# Tuning a nanobody against PBS lyase

The starting design is a 114-residue nanobody that sets all three of its binding loops (CDRs) against a helical face of PBS lyase from Methanomicrobiales. Every structure and outcome described here comes from computation, and none has been measured.

Target: MPTKIQRGDEMPKASPEKERIEYLISLLRVSDIDTRWRAARTLAGLGDIALSPLLSRVYDDDDNVRLLSIWALGRMGDLRAADAVSRCRDDDNHFVKMASEGAVSRLSR

Starting nanobody: DVQLQESGGGLVQAGGSLRLSCAASGSIFWLYKMGWWRQAPGKEREFVARIYIFGGTELADSVKGRFTISIDSAENTLALQMNRLKPEDTAVYYCFADDDGDYWGQGTQVTVSS

Predicted structure:
């Protein structure tokens, strides 16, 4: 029984952790409020492996993605996010500004 | 662990108003979801109102138009403004927070007399 999976099926697969982070980030824009918030809380709890992915989302076109990424960075508490969240205080969205101010307060020491 | 303490309950005549407050240990900014539930004598605890830190609110149908839920960031408190109170609103009111588990206050009695 020859296997036919060796050609395209041998493509490098993303690590389970990378796939989980991408999935959780995709939940930040869904319509269900609890799903968005629980995803953000989970991302914050992942620590280091979620830092760069969250930082890449603080300028997303979706207001919920921006505010929840900033909130999660603040909850995570990693000082490497401090400059990025501080720049988000200039956002036009009131809740993104709130999230940025809360995150800066936590990350400033 | 989150510690929650309600205040503002009491006796009020039908048609009156009360404002409940809930103080939280630590900043409520990180609690993302808080709310109010109530339990009347002989009944199950029931949902009244909930708020998310970034503005989303939900109210039980029985209190829509009469109750308002809000957060006071300066005082670090959750509030429930209760207007046009009815005897049916008589209950112990509990503050609730979700932070990887359910956290409840000890409750405050609201009694609405006819």
């Amino acid at each position: 029984m020859p296997t036919k999976i060796q050609r395209g099926d041998e493509m490098p697969k993303a690590s389970p952790e990378k796939e989980r982070i991408e999935y959780l980030i995709s939940l930040l824009r869904v319509s269900d409020i609890d799903t968005r918030w629980r995803a953000a809380r989970t991302l914050a709890g992942l620590g280091d492996i979620a830092l760069s992915p969250l930082l890449s989302r603080v300028y997303d076109d979706d207001d919920n993605v921006r505010l929840l990424s900033i909130w999660a960075l603040g909850r995570m508490g990693d000082l490497r996010a401090a400059d990025a969240v501080s720049r988000c205080r200039d956002d036009d969205n009131h809740f993104v500004k709130m999230a940025s101010e809360g995150a800066v307060s936590r990350l400033s020491r | 662990d989150v510690q929650l303490q309600e205040s503002g309950g009491g006796l009020v005549q039908a048609g009156g108003s009360l404002r409940l407050s809930c103080a939280a240990s630590g900043s409520i900014f990180w609690l993302y979801k808080m709310g109010w539930w109530r339990q009347a004598p002989g009944k199950e605890r029931e949902f009244v109102a909930r708020i998310y830190i970034f503005g989303g609110t939900e109210l039980a149908d029985s209190v829509k138009g009469r109750f308002t839920i809000s957060i006071d960031s300066a005082e670090n408190t959750l509030a429930l403004q209760m207007n046009r109170l009815k005897p049916e609103d008589t209950a112990v009111y509990y503050c609730f927070a979700d932070d990887d588990g359910d956290y409840w206050g000890q409750g405050t009695q609201v009694t609405v007399s006819s």

Residues are numbered sequentially along each chain, without an antibody numbering scheme. In CDR1, Phe29 and Trp30 lie around the target's Trp71 and Gly102, Tyr32 rests on its Trp37, and Lys33 pairs with its Asp34. In CDR2, Tyr52 meets the target's Ile33 and Asp34, Ile53 touches its Trp37, and Phe54 sits in a hydrophobic patch. CDR3 supplies charge, with Asp98 and Asp99 forming salt bridges to the target's Arg41 and Arg75, respectively.

Each step mutates the template, meaning the best nanobody so far, and is compared with it.

## Step 1: Tyr52Arg and Asp100Tyr

Tyr52 lies against the target's Ile33 and hydrogen-bonds to its Asp34, while Asp100 only grazes target Arg41. With arginine and tyrosine in their places, the design ranks far worse. The prediction finds no reliable pose, so no contacts are available to show which mutation is responsible.

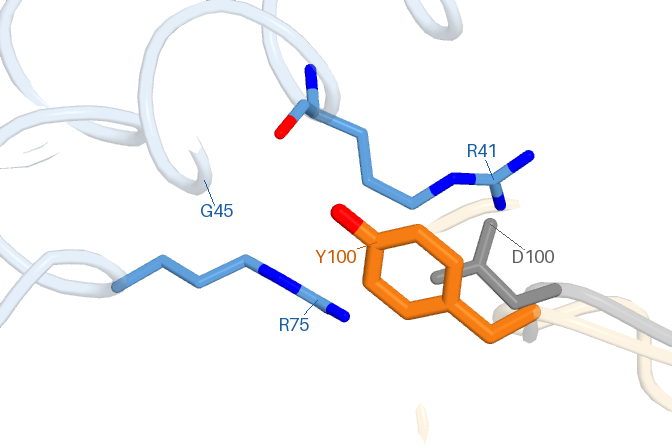
Asp100Tyr, laid onto the template's pose near target Arg41, Gly45 and Arg75, with the old side chain gray, the new one orange and target residues blue. In every panel, a dashed line is a polar contact in that particular model; the text follows the consensus of the predictions, so the two can differ.

## Step 2: Trp30Tyr and Tyr52Trp

Here two aromatic residues trade identities. Trp30 spans the target's Trp71, Gly74, Arg75, Gly102 and Arg106, and Tyr52 holds its Ile33 and Asp34. Computed binding goes down.

Tyr30 hydrogen-bonds to the backbone of target Gly102 but lets go of Trp71, while Trp52 keeps only Ile33. Target Trp37 loses the nanobody's Ile53 and Phe54 and gains its Asp98. Ring size and hydrogen-bonding groups probably matter at one or both sites.

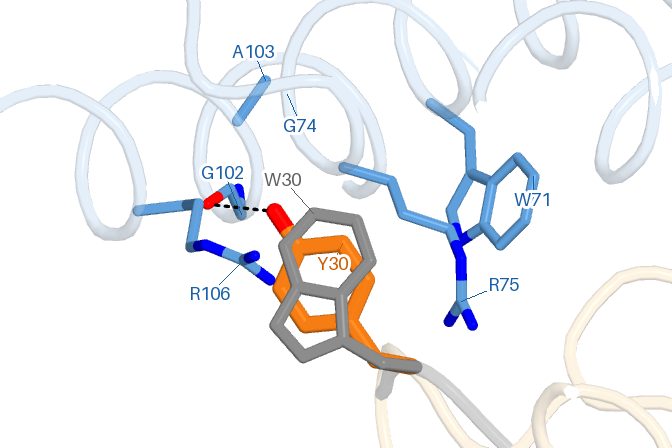
Trp30Tyr beside target Trp71, Gly74, Arg75, Gly102 and Arg106.

## Step 3: Phe29Asp and Trp30Gly

Phe29 covers the target's Trp71, Met98, Ala99 and Gly102, next to the surface under Trp30. Replacing both rings gives a design that comes out behind in the prediction. Asp29 and Gly30 make only glancing contact, likely because a short carboxylate suits this nonpolar surface poorly and glycine has no side chain to cover it.

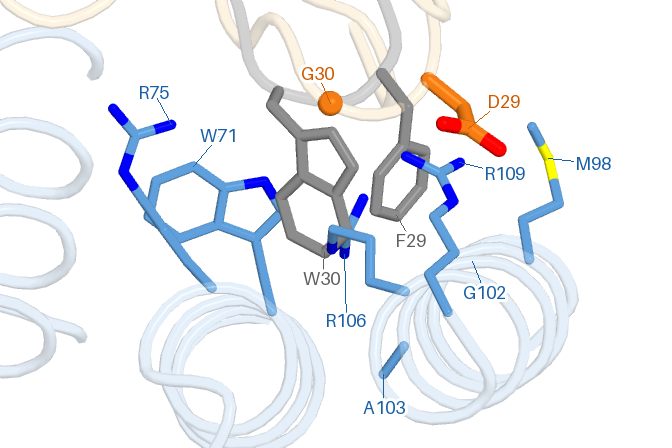
Phe29Asp and Trp30Gly near target Trp71, Arg75, Met98, Gly102 and Arg106.

## Step 4: Phe29Asp and Ile53Arg

Aspartate again replaces Phe29, and arginine replaces Ile53, which leans on target Trp37. The pair is inferior by the score. Asp29 loses the packing and the backbone hydrogen bond to target Trp71, and Arg53 merely brushes the target's Trp37 and Met98. Both charges appear to give up hydrophobic contact without finding a partner.

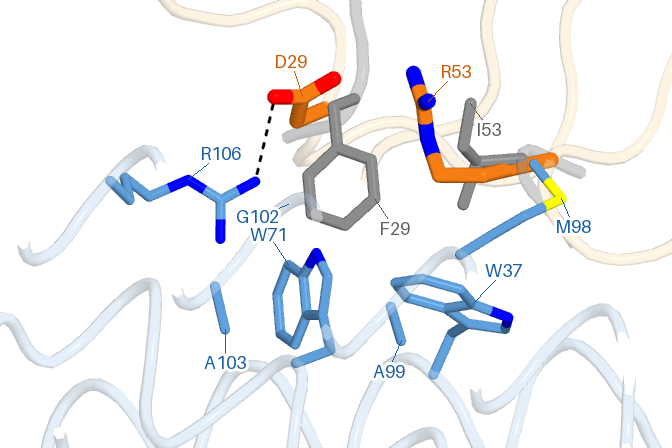
Phe29Asp and Ile53Arg with target Trp37, Trp71, Met98 and Gly102.

## Step 5: Phe29Ile and Gly55Glu

The Phe29 ring, lying over the target's Trp71 and Met98, gives way to a smaller, branched hydrophobic group. Gly55, which hardly reaches target Phe95, becomes glutamate. This design ranks better and becomes the template.

Ile29 keeps the backbone hydrogen bond to target Trp71 but packs only against Gly102. Glu55 touches the target's Ile33, forms a salt bridge with its Arg36 and hydrogen-bonds to its Trp37, which slips away from the nanobody's Ile53. The glutamate's contacts are a plausible source of the gain, though the two mutations are not tested separately.

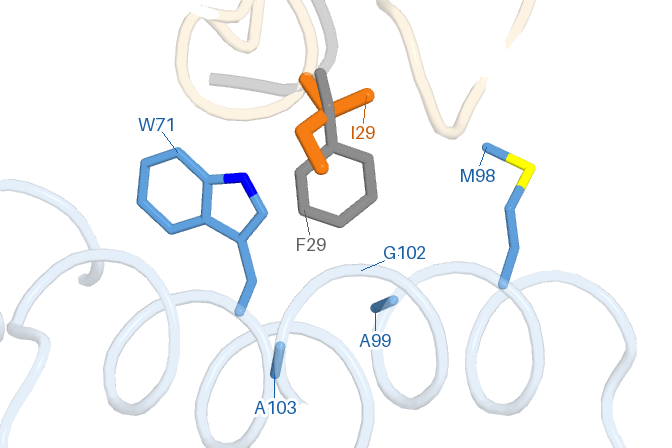
Phe29Ile facing target Trp71, Met98, Ala99, Gly102 and Ala103.

## Step 6: Asp99Thr

Asp99 forms a salt bridge with target Arg75. Putting neutral threonine there is predicted to destabilize the complex severely. Thr99 makes a backbone hydrogen bond to target Arg41, but the bridge is gone. So are Trp30's backbone bond to target Arg75 and a bridge the template makes from Asp98 to target Arg38. This acid seems to steady a wider polar network.

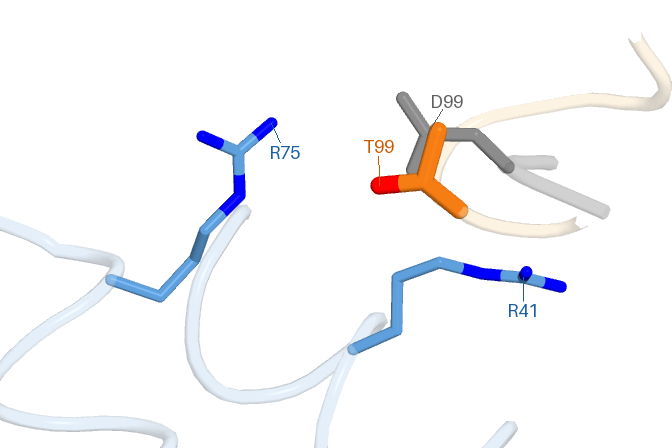
Asp99Thr with target Arg41 and Arg75.

## Step 7: Ile29Trp

Ile29 sits on target Gly102, its backbone bonded to target Trp71. With tryptophan in its place, computed binding drops sharply. Trp29 reaches the target's Met98 as well as Gly102, but the hydrogen bond disappears. Since phenylalanine and isoleucine both allow that bond, the larger ring may push the loop out of position.

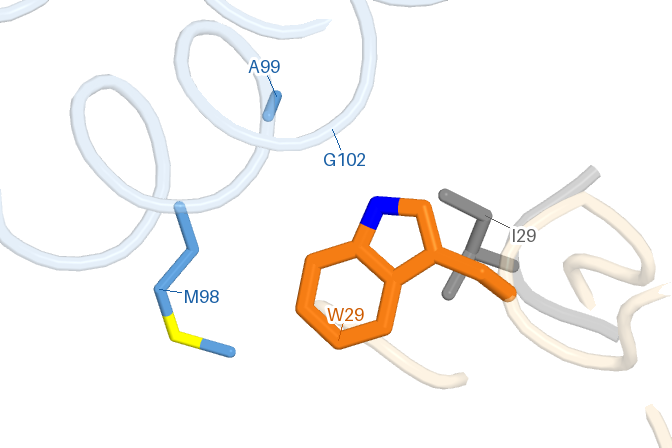
Ile29Trp against target Met98, Ala99 and Gly102.

## Step 8: Tyr32Met and Glu55His

In this template, Tyr32 rests on target Trp37 and hydrogen-bonds to the target's Asp34 and Arg38, while Glu55 pairs with its Arg36. The double mutant comes out far behind.

Met32 still touches the target's Trp37 and Arg38, and His55 its Ile33 and Trp37, but the hydrogen bonds and salt bridge are lost. Asp98 also loses a backbone bond to target Arg41. Packing alone is apparently a poor substitute for these polar links.

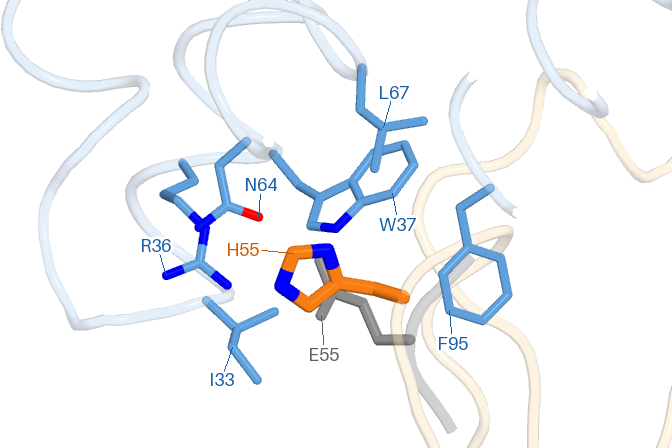
Glu55His near target Ile33, Arg36, Trp37 and Phe95.

## Step 9: Trp30Gly and Asp98Tyr

Trp30 lies across the target helices bearing Trp71 and Arg106, and Asp98 bridges to the target's Arg38 and Arg41. Changing them to glycine and tyrosine makes the design far inferior by the score.

Gly30 retains just the backbone bond to target Arg75, and Tyr98 finds no lasting contact. Ile29 also comes off target Gly102, and Phe54 off target Trp71. Lost packing and lost charge pairing could each contribute.

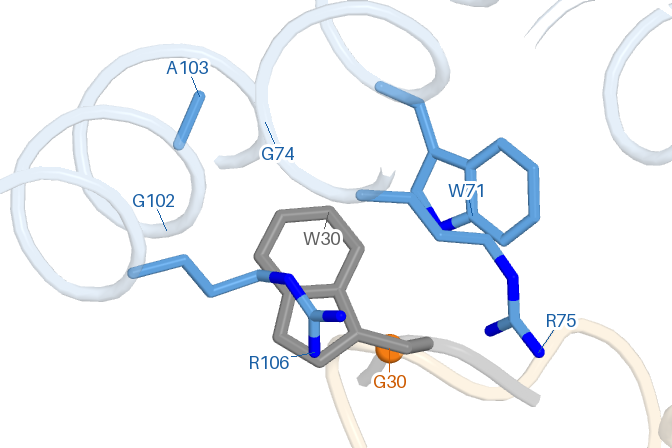
Trp30Gly beside target Trp71, Gly74, Arg75, Gly102 and Arg106.

## Step 10: Leu31Ile

Leu31 only skims target Trp71, and isoleucine moves its branch point closer to the backbone. Computed binding goes up, and the mutation joins the template.

Ile31 touches the target just as lightly, so its own contacts do not explain the gain. Elsewhere, Ile53 returns to target Trp37 and Asp100 gains a salt bridge to target Arg75, which suggests an indirect effect on how the loops settle.

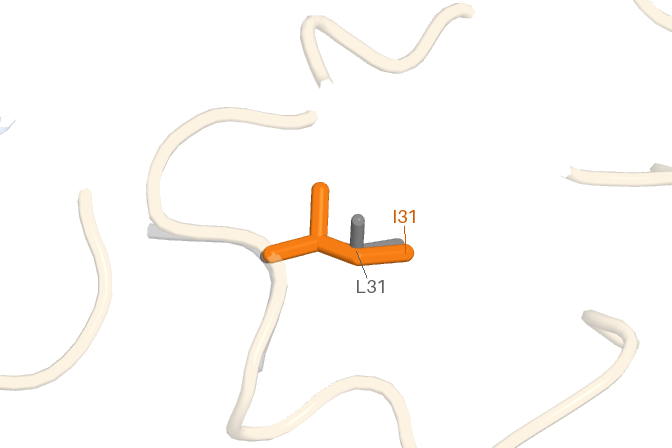
Leu31Ile, with no target residue close enough to be drawn.

## Step 11: Asp100Trp

Asp100 now pairs with the target's Arg41 and Arg75. The tryptophan variant ranks far worse. Its ring lies against the target's Arg41 and Gly45, but the salt bridges vanish. Tryptophan can stack on arginine, yet here that seems to be worth much less than a complementary charge.

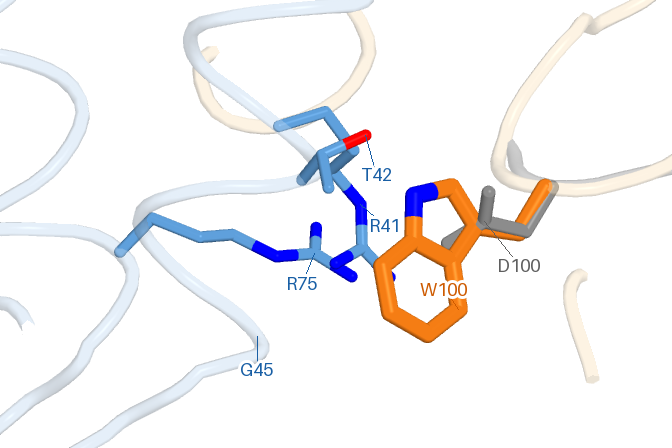
Asp100Trp among target Arg41, Thr42, Gly45 and Arg75.

## Step 12: Glu55Pro and Asp100Ser

Two acids become neutral: Glu55, which engages the target's Ile33, Arg36 and Trp37, and Asp100, the partner of its Arg41 and Arg75. Together the mutations are predicted to destabilize the complex greatly.

Pro55 touches target Phe95 instead, and Ser100 scarcely reaches the arginines. Tyr32 gains contact with target Trp71 but loses its hydrogen bonds to Asp34 and Arg38. The missing salt bridges are a likely cause, and proline may also distort CDR2.

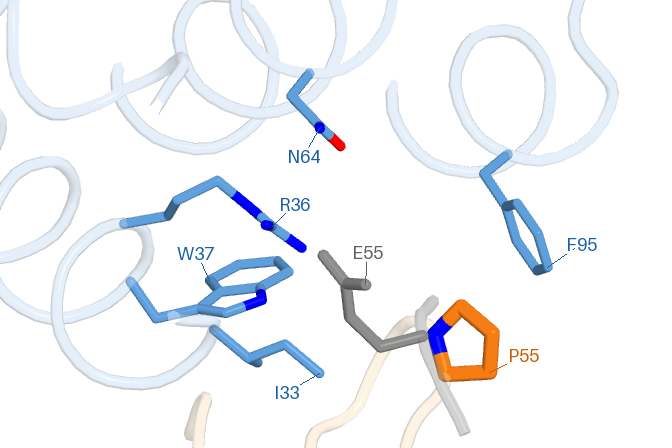
Glu55Pro near target Ile33, Arg36, Trp37 and Phe95.

## Step 13: Tyr52Glu and Phe54Trp

Tyr52 hydrogen-bonds to target Asp34, and Phe54 nestles among the target's Trp37, Leu67, Trp71, Phe95, Met98 and Ala99. With glutamate and tryptophan there, the design falls far behind in the prediction, and no dependable pose emerges. Glu52 might repel Asp34, or Trp54 might overfill the patch, but neither idea can be checked against contacts.

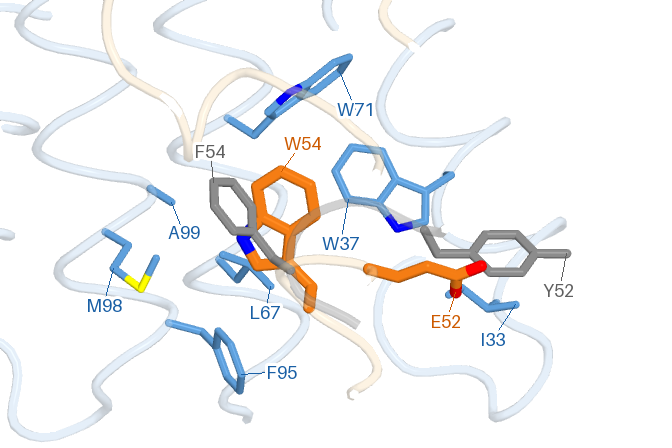
Tyr52Glu and Phe54Trp with target Ile33, Trp37, Leu67, Trp71 and Phe95.

## Step 14: Ile29Asp and Glu55Gly

Ile29, on target Gly102, becomes aspartate, and Glu55, paired with target Arg36, reverts to glycine. Computed binding goes down steeply.

Asp29 has no stable contact, echoing its weak engagement in steps 3 and 4, and Gly55 only grazes target Phe95. Hydrogen bonds from Tyr32 to target Arg38 and from Tyr52 to target Asp34 go too, so the loosening appears to spread to neighbors.

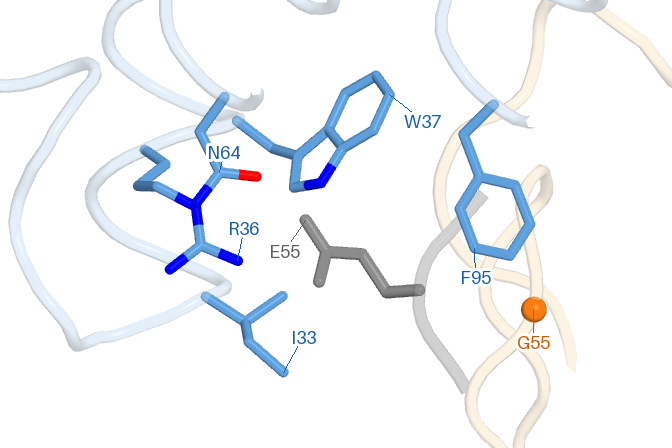
Glu55Gly beside target Ile33, Arg36, Trp37 and Phe95.

## Step 15: Phe54Ser

This mutation alone puts a small polar group where Phe54 fills the patch lined by the target's Trp37, Leu67, Trp71 and Phe95. The result is far inferior by the score, and the nanobody can no longer be placed with confidence. That points to the phenyl ring as a hydrophobic anchor.

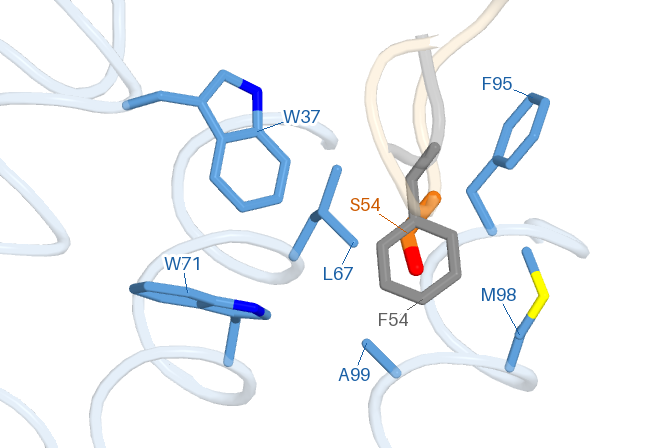
Phe54Ser amid target Trp37, Leu67, Trp71, Phe95, Met98 and Ala99.

## Step 16: Tyr32Phe and Tyr52Glu

Both tyrosines hydrogen-bond to target Asp34, and Tyr32 also bonds to target Arg38. Swapping in phenylalanine and glutamate yields a design that ranks far worse and has no trustworthy pose. Phe32 lacks the hydroxyl, and Glu52 would bring a negative charge near Asp34, so either could be the cause.

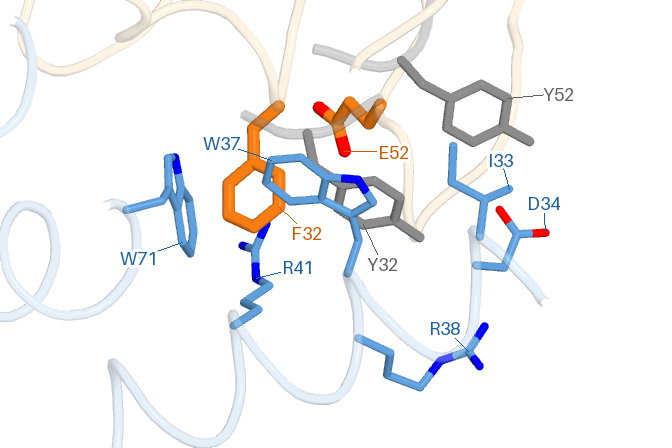
Tyr32Phe and Tyr52Glu with target Ile33, Asp34, Trp37, Arg38 and Arg41.

## What the target wants from a binder

The best design is the template from step 10, which carries Phe29Ile, Leu31Ile and Gly55Glu. It ranks far better than the start, and its interface is predicted with confidence.

Final nanobody: DVQLQESGGGLVQAGGSLRLSCAASGSIIWIYKMGWWRQAPGKEREFVARIYIFEGTELADSVKGRFTISIDSAENTLALQMNRLKPEDTAVYYCFADDDGDYWGQGTQVTVSS

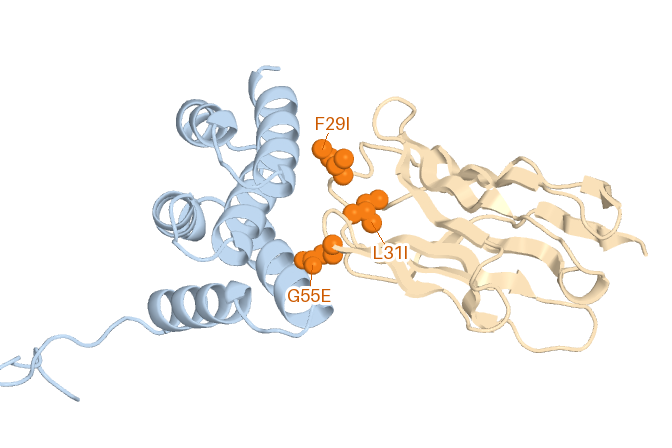
The final complex, with the target pale blue, the nanobody pale orange and the side chains changed by Phe29Ile, Leu31Ile and Gly55Glu as orange spheres.

The predictions favor a hydrophobic core, with Phe54 in the patch around the target's Trp37 and Trp71, and Trp30 spread between its Trp71 and Arg106. Position 29 does best with a moderately sized nonpolar residue that preserves the backbone bond to target Trp71. Isoleucine is preferred to leucine at 31, probably for indirect reasons.

Around that core, they favor acids facing the target's arginines: Glu55 for Arg36, and Asp98, Asp99 and Asp100 for the cluster of Arg38, Arg41 and Arg75. Tyr32 and Tyr52 combine packing with hydrogen bonds to target Asp34. The evidence is clearest for positions 29, 31, 54, 99 and 100, each of which is mutated alone.

The changes to avoid, going by these predictions, are neutralizing the acids, stripping the rings from 30 or 54, replacing the two tyrosines, and putting aspartate or tryptophan at 29.